The starting design is a 94-residue helical minibinder that rests mainly on its third helix against the target, a cupin domain-containing protein from the Bacteroidota/Chlorobiota group.

Target: MNTTISETKTPNLKVSKKGNTFKILEVTAETDALMPPHLSTNEAVVIVQEGDAVLEINGTTNHLTQNDVFVVPAATAHTLSIKSKFKAVVIMELDSQIEFVN

Starting binder: LTEAERRAIQQRRLAKAQVVYELLKRLKRETHDPAHAAYAKRLIGRHEELTAEVRRNGGPVDRDLQDLLMVGDFHMNTLIPAIEGALARDRAAQ

Computed backbone of the complex, before any changes:
Amino acid sequence: MNTTISETKTPNLKVSKKGNTFKILEVTAETDALMPPHLSTNEAVVIVQEGDAVLEINGTTNHLTQNDVFVVPAATAHTLSIKSKFKAVVIMELDSQIEFVN
Amino acid sequence: LTEAERRAIQQRRLAKAQVVYELLKRLKRETHDPAHAAYAKRLIGRHEELTAEVRRNGGPVDRDLQDLLMVGDFHMNTLIPAIEGALARDRAAQ
């Protein structure tokens, strides 16, 4: 019997660049990856470079695809569900931090 | 962020990192799988390096260290259940 084990996958995150005011994070993920509820302490700009994802925030579903730009409000919990091989950059203030919400 | 809020975030991240560290030590000790043992040894070393860096700075006021902890915490969300699963499988095999 072939058993497929489904595991929740977390996207990969790295800090790729820093300026004097902003840092740029790179988010990459495989299909079906999930970022569970999380927030950034300060406002964040998401720019999708490849693929599709669904961002849920404040009861609203936002479909993001290549070239979309989305502004996540500060300290506001949201999820990100990856629908196809995904790459995005996230721009935020240097002191901004990401926290998972439990 | 206020200083109190930064400190609270750091404390939560260090607590999570310590839980992962204890699980990794347990996995290294109990596993019969060489791949799990090598994995545990590698991540234990990374944790000890990170902890030493935090202590050298007297706390995480360094922005680069704060970001390193943020990235580490981001990835630790999947490590706890994965290690617990590996430990459960090893116990069942004994």

All structures and effects described here are computed, and none is confirmed by experiment.

On helix 3, the binder's Met70 and Phe74 cover a largely hydrophobic target surface that includes Leu13, Met35, Ile98 and Phe100. Nearby, the binder's Arg63, Asp64 and Asp67 pair with target charges at Asp95, Lys18 and Lys23, while helix 1 meets target residues 97 to 99. Every mutation is made in the binder and compared with the baseline, the best design so far.

The first variant, Arg42Glu, reverses a charge on helix 2 where the arginine has no stable contact with the target. It ranks better and becomes the baseline. The glutamate makes no lasting contact either, so the interface offers no direct explanation.

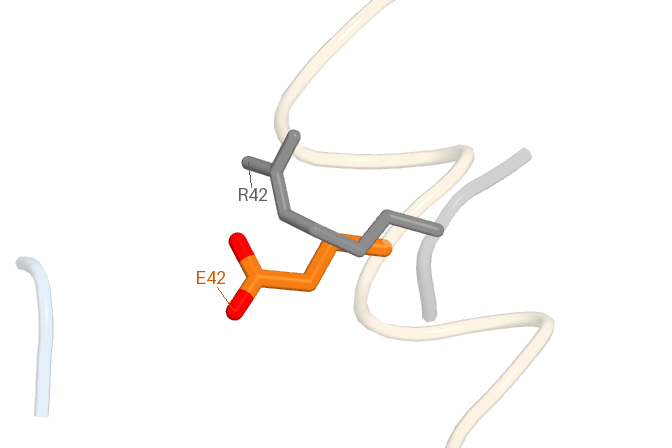
Arg42Glu has no target residue near enough to draw; close-ups show old side chains in gray, new ones in orange and target residues in blue. These views use one predicted model apiece and draw its polar contacts as dashes; some don't hold up in repeat predictions, and the text doesn't count them.

Next come Tyr39Arg, Gln66Arg and Gly72Ala. Tyr39 lies against the target's Ile5 and Gln66 against its Gln97, while Gly72 has no partner. Predicted affinity rises sharply, and all three are kept. The binder shifts, with Arg66 forming a salt bridge to target Asp95, Arg39 grazing Ile5 and Thr10, and Ala72 making no contact. The new charge pair may help, and alanine may steady helix 3, but their contributions cannot be separated.

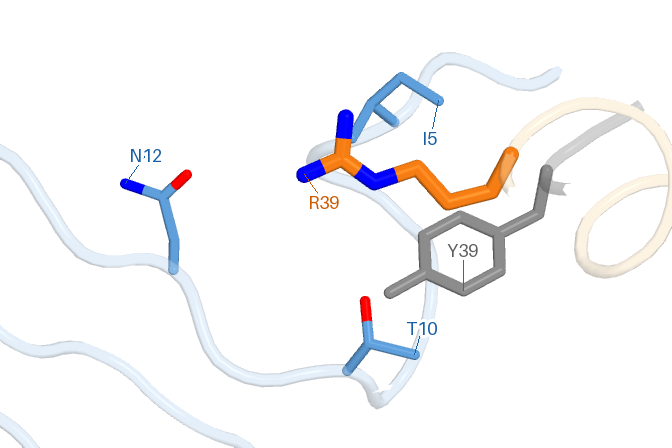
Tyr39Arg near target Ile5, Thr10 and Asn12, with the old binder superimposed on the new pose.

Ala35Thr, Arg39Ala and Asn77Asp change two helix 2 residues that brush the target's Thr8, Ile5 and Thr10, and a helix 3 residue resting on its Phe100. The variant ranks far worse and has no reliable placement on the target. Shortening Arg39 or putting a negative charge against an aromatic ring could each be costly.

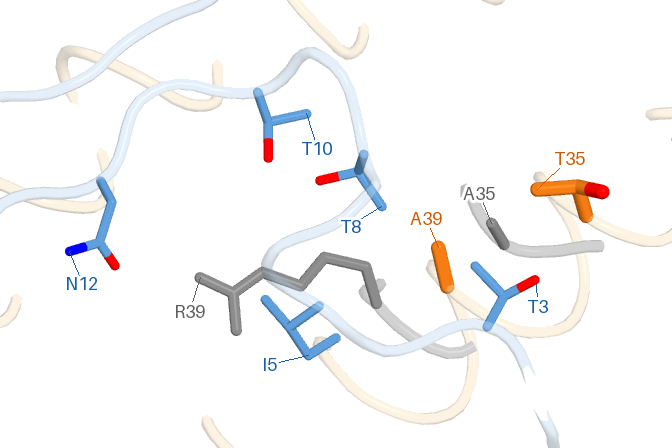
Arg39Ala and Ala35Thr, overlaid on the baseline pose near target Ile5, Thr8 and Thr10.

Consider Lys16Phe, Arg39Asp and Phe74Lys. Lys16 hydrogen-bonds to the backbone of target Phe100, Arg39 skims Ile5 and Thr10, and Phe74 nestles among Pro11, Leu13, Met35 and Phe100. The predicted effect is strongly negative, and the binder's position becomes uncertain. A lysine in that hydrophobic patch is a likely problem, though the other two mutations may contribute.

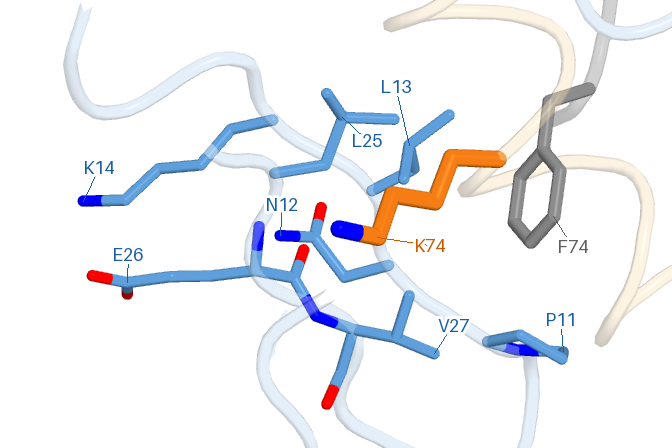
Phe74Lys, overlaid on the baseline pose near target Pro11, Leu13 and Leu25.

Another variant combines Asp67Glu, Asp73Thr and Phe74Tyr. Asp67 forms salt bridges with the target's Lys18 and Lys23 and a hydrogen bond with Gln97; Asp73 just reaches Phe100, and Phe74 fills the hydrophobic patch. Predicted affinity is much lower. Glu67 keeps the Lys23 bridge but loses the Lys18 bridge and the Gln97 bond, Thr73 makes no stable contact, and Tyr74 hydrogen-bonds to the Pro11 backbone. Even conservative changes may upset a closely fitted site.

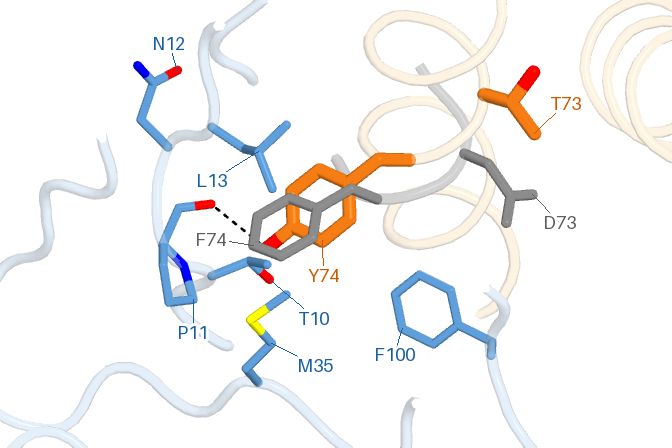
Phe74Tyr and Asp73Thr with target Pro11, Leu13, Met35 and Phe100.

Val71Thr alters a helix 3 residue that sits on the target's Leu13. This mutation is expected to reduce affinity greatly. Thr71 still touches Leu13, but the binder moves and loses contacts around helix 1. Threonine has nearly the shape of valine, so the likely cost is a polar hydroxyl against a hydrophobic partner.

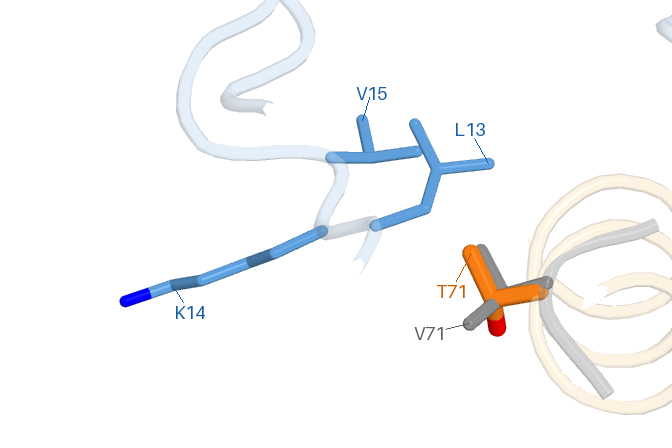
Val71Thr beside target Leu13, Lys14 and Val15.

Glu42Gln neutralizes a helix 2 side chain with no regular target partner. The ranking is essentially unchanged, and Glu42 stays. Gln42 also makes no contact, which suggests that the earlier gain came more from removing arginine than from adding a negative charge.

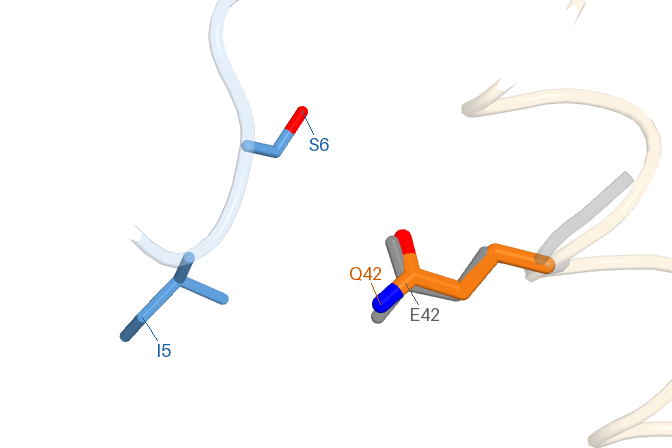
Glu42Gln with target Ile5 and Ser6.

Arg39Gln, Arg66Ala and Met70His replace the light contact with target Ile5 and Thr10, the salt bridge to Asp95, and the methionine covering Gln97 and Ile98. Predicted affinity falls steeply, and no dependable pose emerges. Alanine cannot form the bridge and histidine is more polar than methionine, so several losses may add up.

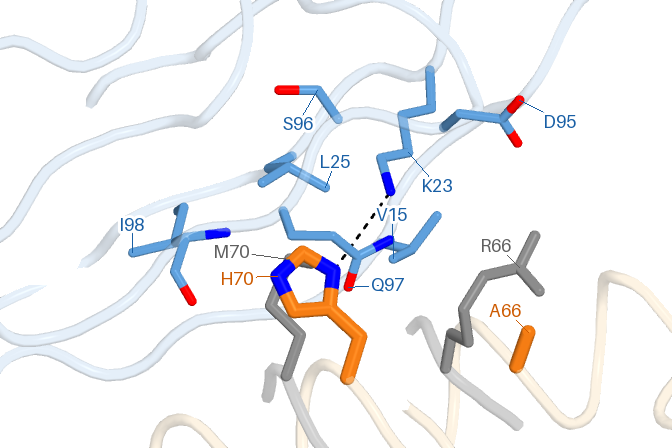
Met70His and Arg66Ala near target Asp95, Gln97 and Ile98.

Arg39Asn tests position 39 alone, where the arginine only grazes the target's Ile5 and Thr10. The variant ranks far worse. Asn39 settles against Ile5, and the binder shifts, gaining other Ile5 contacts while its Leu1 and Ile9 lose partners. Arginine's length or charge may help set the pose, something its sparse contacts would not reveal.

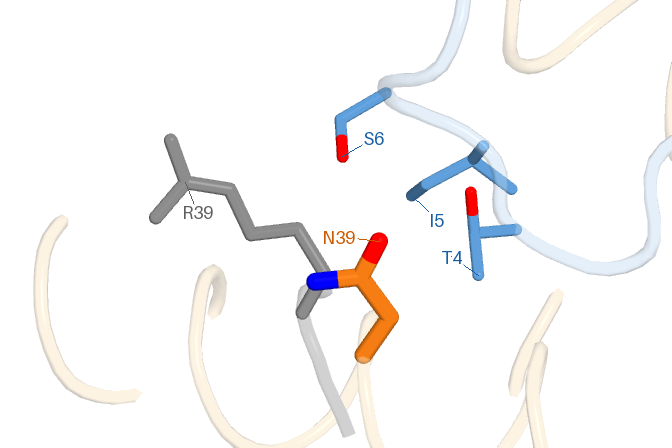
Arg39Asn near target Thr4, Ile5 and Ser6, with the old binder superimposed on the new pose.

Ile44Ala on helix 2 and Pro60Glu in a loop change residues without target contacts, while Pro81His changes a helix 3 residue lying on the target's Leu34 and Pro36. Predicted affinity is higher, and all three enter the baseline. His81 keeps the same partners, and Ala44 and Glu60 acquire none. Elsewhere, the binder's Arg13 gains a salt bridge to Glu99 and its His36 meets Thr8, although some contacts near the binder's N terminus disappear. Removing a proline may regularize helix 3, but no mutation is isolated.

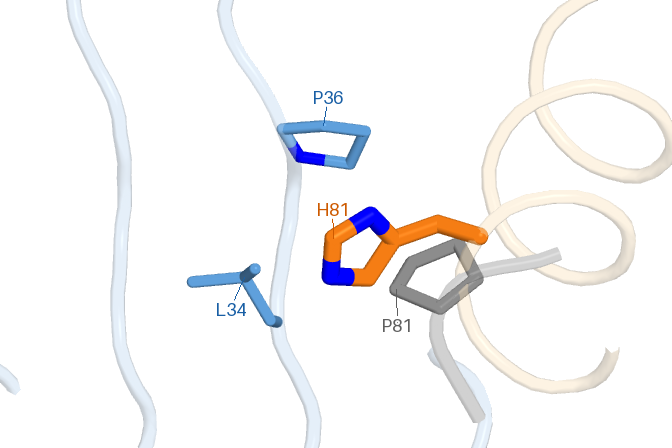
Pro81His against target Leu34 and Pro36.

Met70His, Leu79Gln and Ala82Tyr all lie on helix 3. Met70 covers target Gln97 and Ile98, Leu79 rests on Thr8, and Ala82 just reaches Thr10. The predicted effect is heavily negative. His70 adds a hydrogen bond to the Ile98 backbone, Gln79 touches Thr10, and Tyr82 spreads over Ile5, Lys9 and Thr10. However, the binder's Arg13 and Lys16 lose their hold on Gln97, Glu99 and Phe100. The new contacts apparently cannot offset that loss or the replacement of nonpolar side chains.

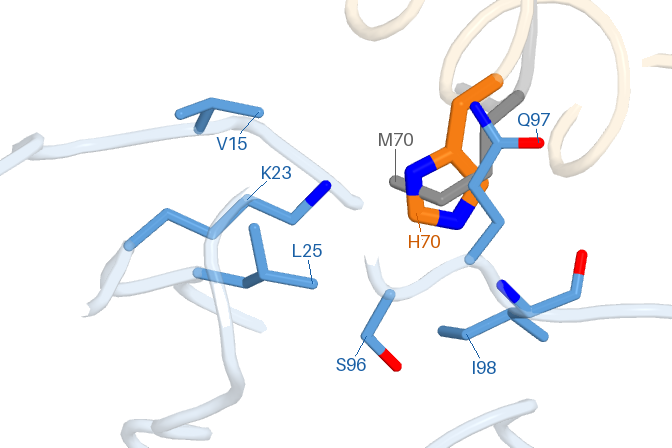
Met70His near target Leu25, Gln97 and Ile98.

His81Val changes the residue facing the target's Leu34 and Pro36. Predicted affinity holds about level, and His81 is retained. Valine touches the same pair, so this site seems to need packing more than any particular chemistry of histidine.

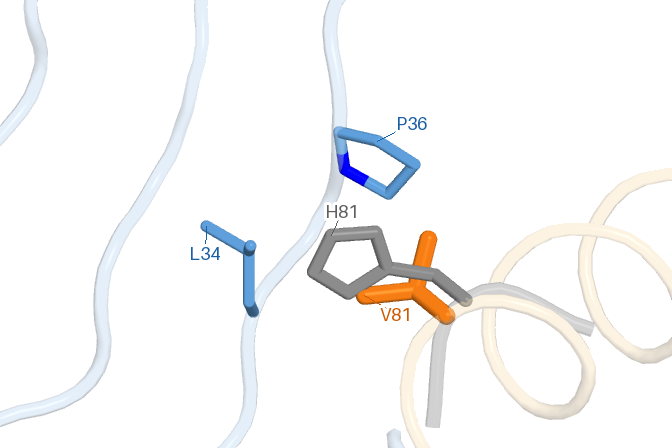
His81Val against target Leu34 and Pro36.

Take His36Asn, Asp67Thr and His81Met together. His36 leans on target Thr8, Asp67 links Lys18, Lys23 and Gln97, and His81 covers Leu34 and Pro36. The combination is expected to reduce affinity substantially. In a shifted pose, Asn36 loses contact, Met81 moves to Thr10, and Thr67 hydrogen-bonds to Lys23. A neutral threonine cannot replace the salt bridges, which probably contributes to the loss.

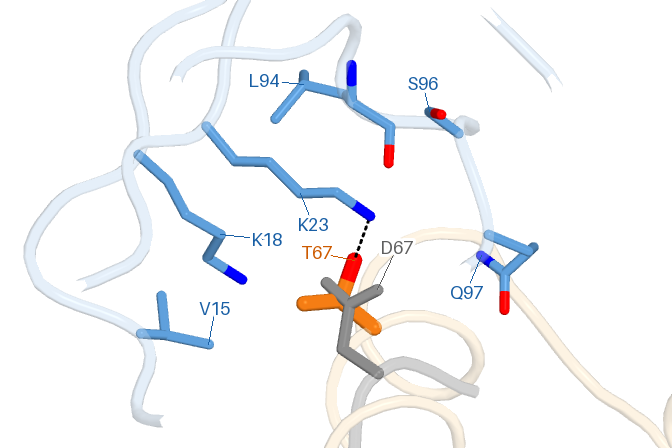
Asp67Thr among target Lys18, Lys23 and Gln97.

His36Phe, Glu42Gly and Asp67Ser affect the contact with target Thr8, a faint touch on Thr4, and the network around Lys18 and Lys23. This variant ranks far below the baseline. The binder docks differently, with Phe36 on Ile5, Gly42 out of contact and Ser67 bonded to the Ile98 backbone. Losing the acidic anchor may free the binder to move, and glycine may also loosen helix 2.

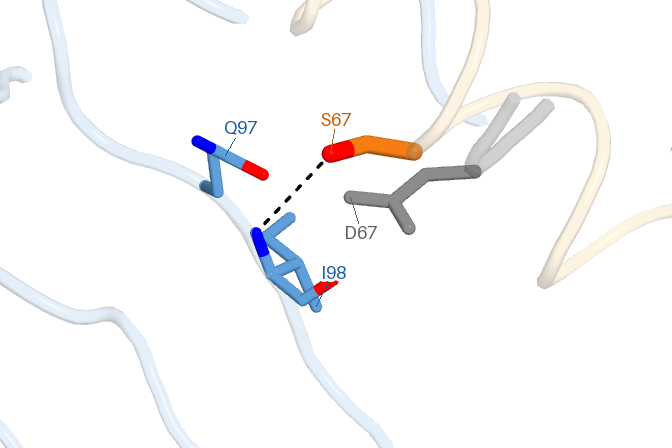
Asp67Ser near target Gln97 and Ile98, with the old binder superimposed on the new pose.

Arg63Asn, Asp67Ser and Phe74Ile run along helix 3. Arg63 touches target Leu94 and pairs with Asp95, Asp67 pairs with Lys18 and Lys23, and Phe74 occupies the hydrophobic patch. Predicted affinity drops a long way, leaving no trustworthy pose. Removing both charges and the aromatic ring probably takes away too much of the main binding face.

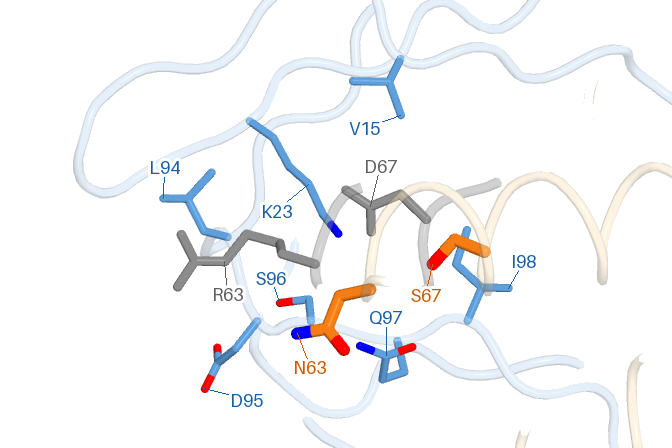
Asp67Ser and Arg63Asn near target Lys23, Leu94, Asp95 and Gln97.

Now consider Val19Lys, Arg39Leu and His81Ala. Val19 on helix 1 has no target partner, Arg39 in this baseline lies along Thr4, Ile5 and Thr8, and His81 covers Leu34 and Pro36. The variant ranks much worse. Leu39 keeps the arginine's partners, Ala81 reaches only Pro36, and Lys19 makes no contact. The binder's Arg13 loses its salt bridge, but others form. These modest changes do not readily explain so large a decline.

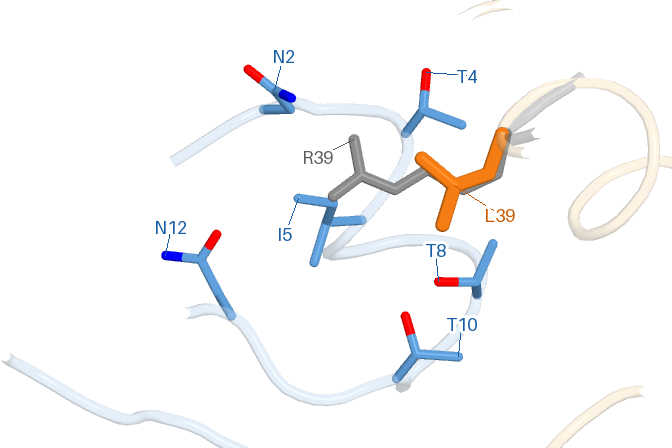
Arg39Leu beside target Thr4, Ile5 and Thr8.

Arg13Glu, Glu42Lys and Asp73His each change a charge. Arg13 rests on target Gln97 and pairs with Glu99, while Glu42 and Asp73 skim Thr4 and Phe100, respectively. Predicted affinity is far lower. The binder adopts another pose, in which Glu13 and His73 have no stable partners and Lys42 brushes Glu30. Repulsion between Glu13 and the target's Glu99 is one plausible cause.

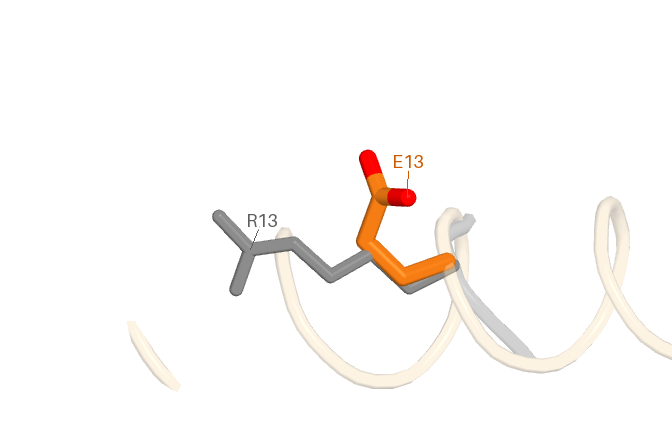
Arg13Glu, with the old binder superimposed on the new pose and no target residue near enough to draw.

The best design overall carries Tyr39Arg, Arg42Glu, Ile44Ala, Pro60Glu, Gln66Arg, Gly72Ala and Pro81His. It ranks far better than the start, and its interface is predicted with confidence.

Final binder: LTEAERRAIQQRRLAKAQVVYELLKRLKRETHDPAHAARAKELAGRHEELTAEVRRNGGEVDRDLRDLLMVADFHMNTLIHAIEGALARDRAAQ

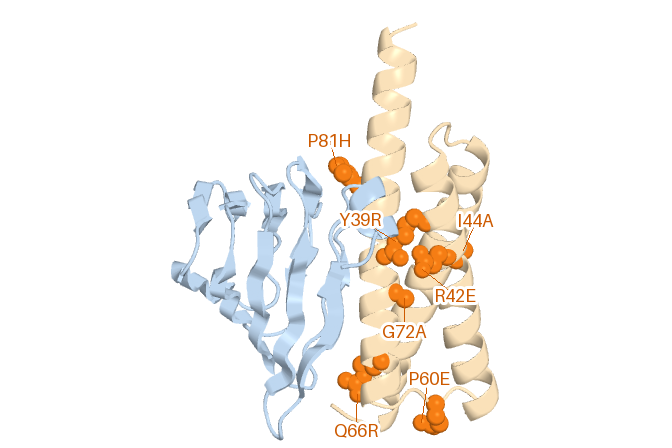
The final complex, with the target in pale blue, the binder in pale orange and the side chains that differ from the start as orange spheres.

The predictions favor a binder whose third helix joins hydrophobic packing to matched charges. Binder Met70 covers target Ile98, Val71 meets Leu13, and Phe74 sits among Pro11, Leu13, Met35 and Phe100. Beside them, Asp64 and Asp67 face the target's lysines, and Arg63 and Arg66 face its Asp95. From the other helices, Arg13 pairs with target Glu99, Lys16 bonds to the Phe100 backbone, and Arg39 lies along the N-terminal helix. Binder position 81 accepts histidine or valine, and position 42 does about equally well with glutamate or glutamine, while arginine there ranks below glutamate.

The clearest things to avoid are a polar threonine at binder position 71 and a short, neutral asparagine at 39, each tested alone. The predictions also disfavor replacing Asp67, Met70 or Phe74, although that evidence comes only from combined mutations.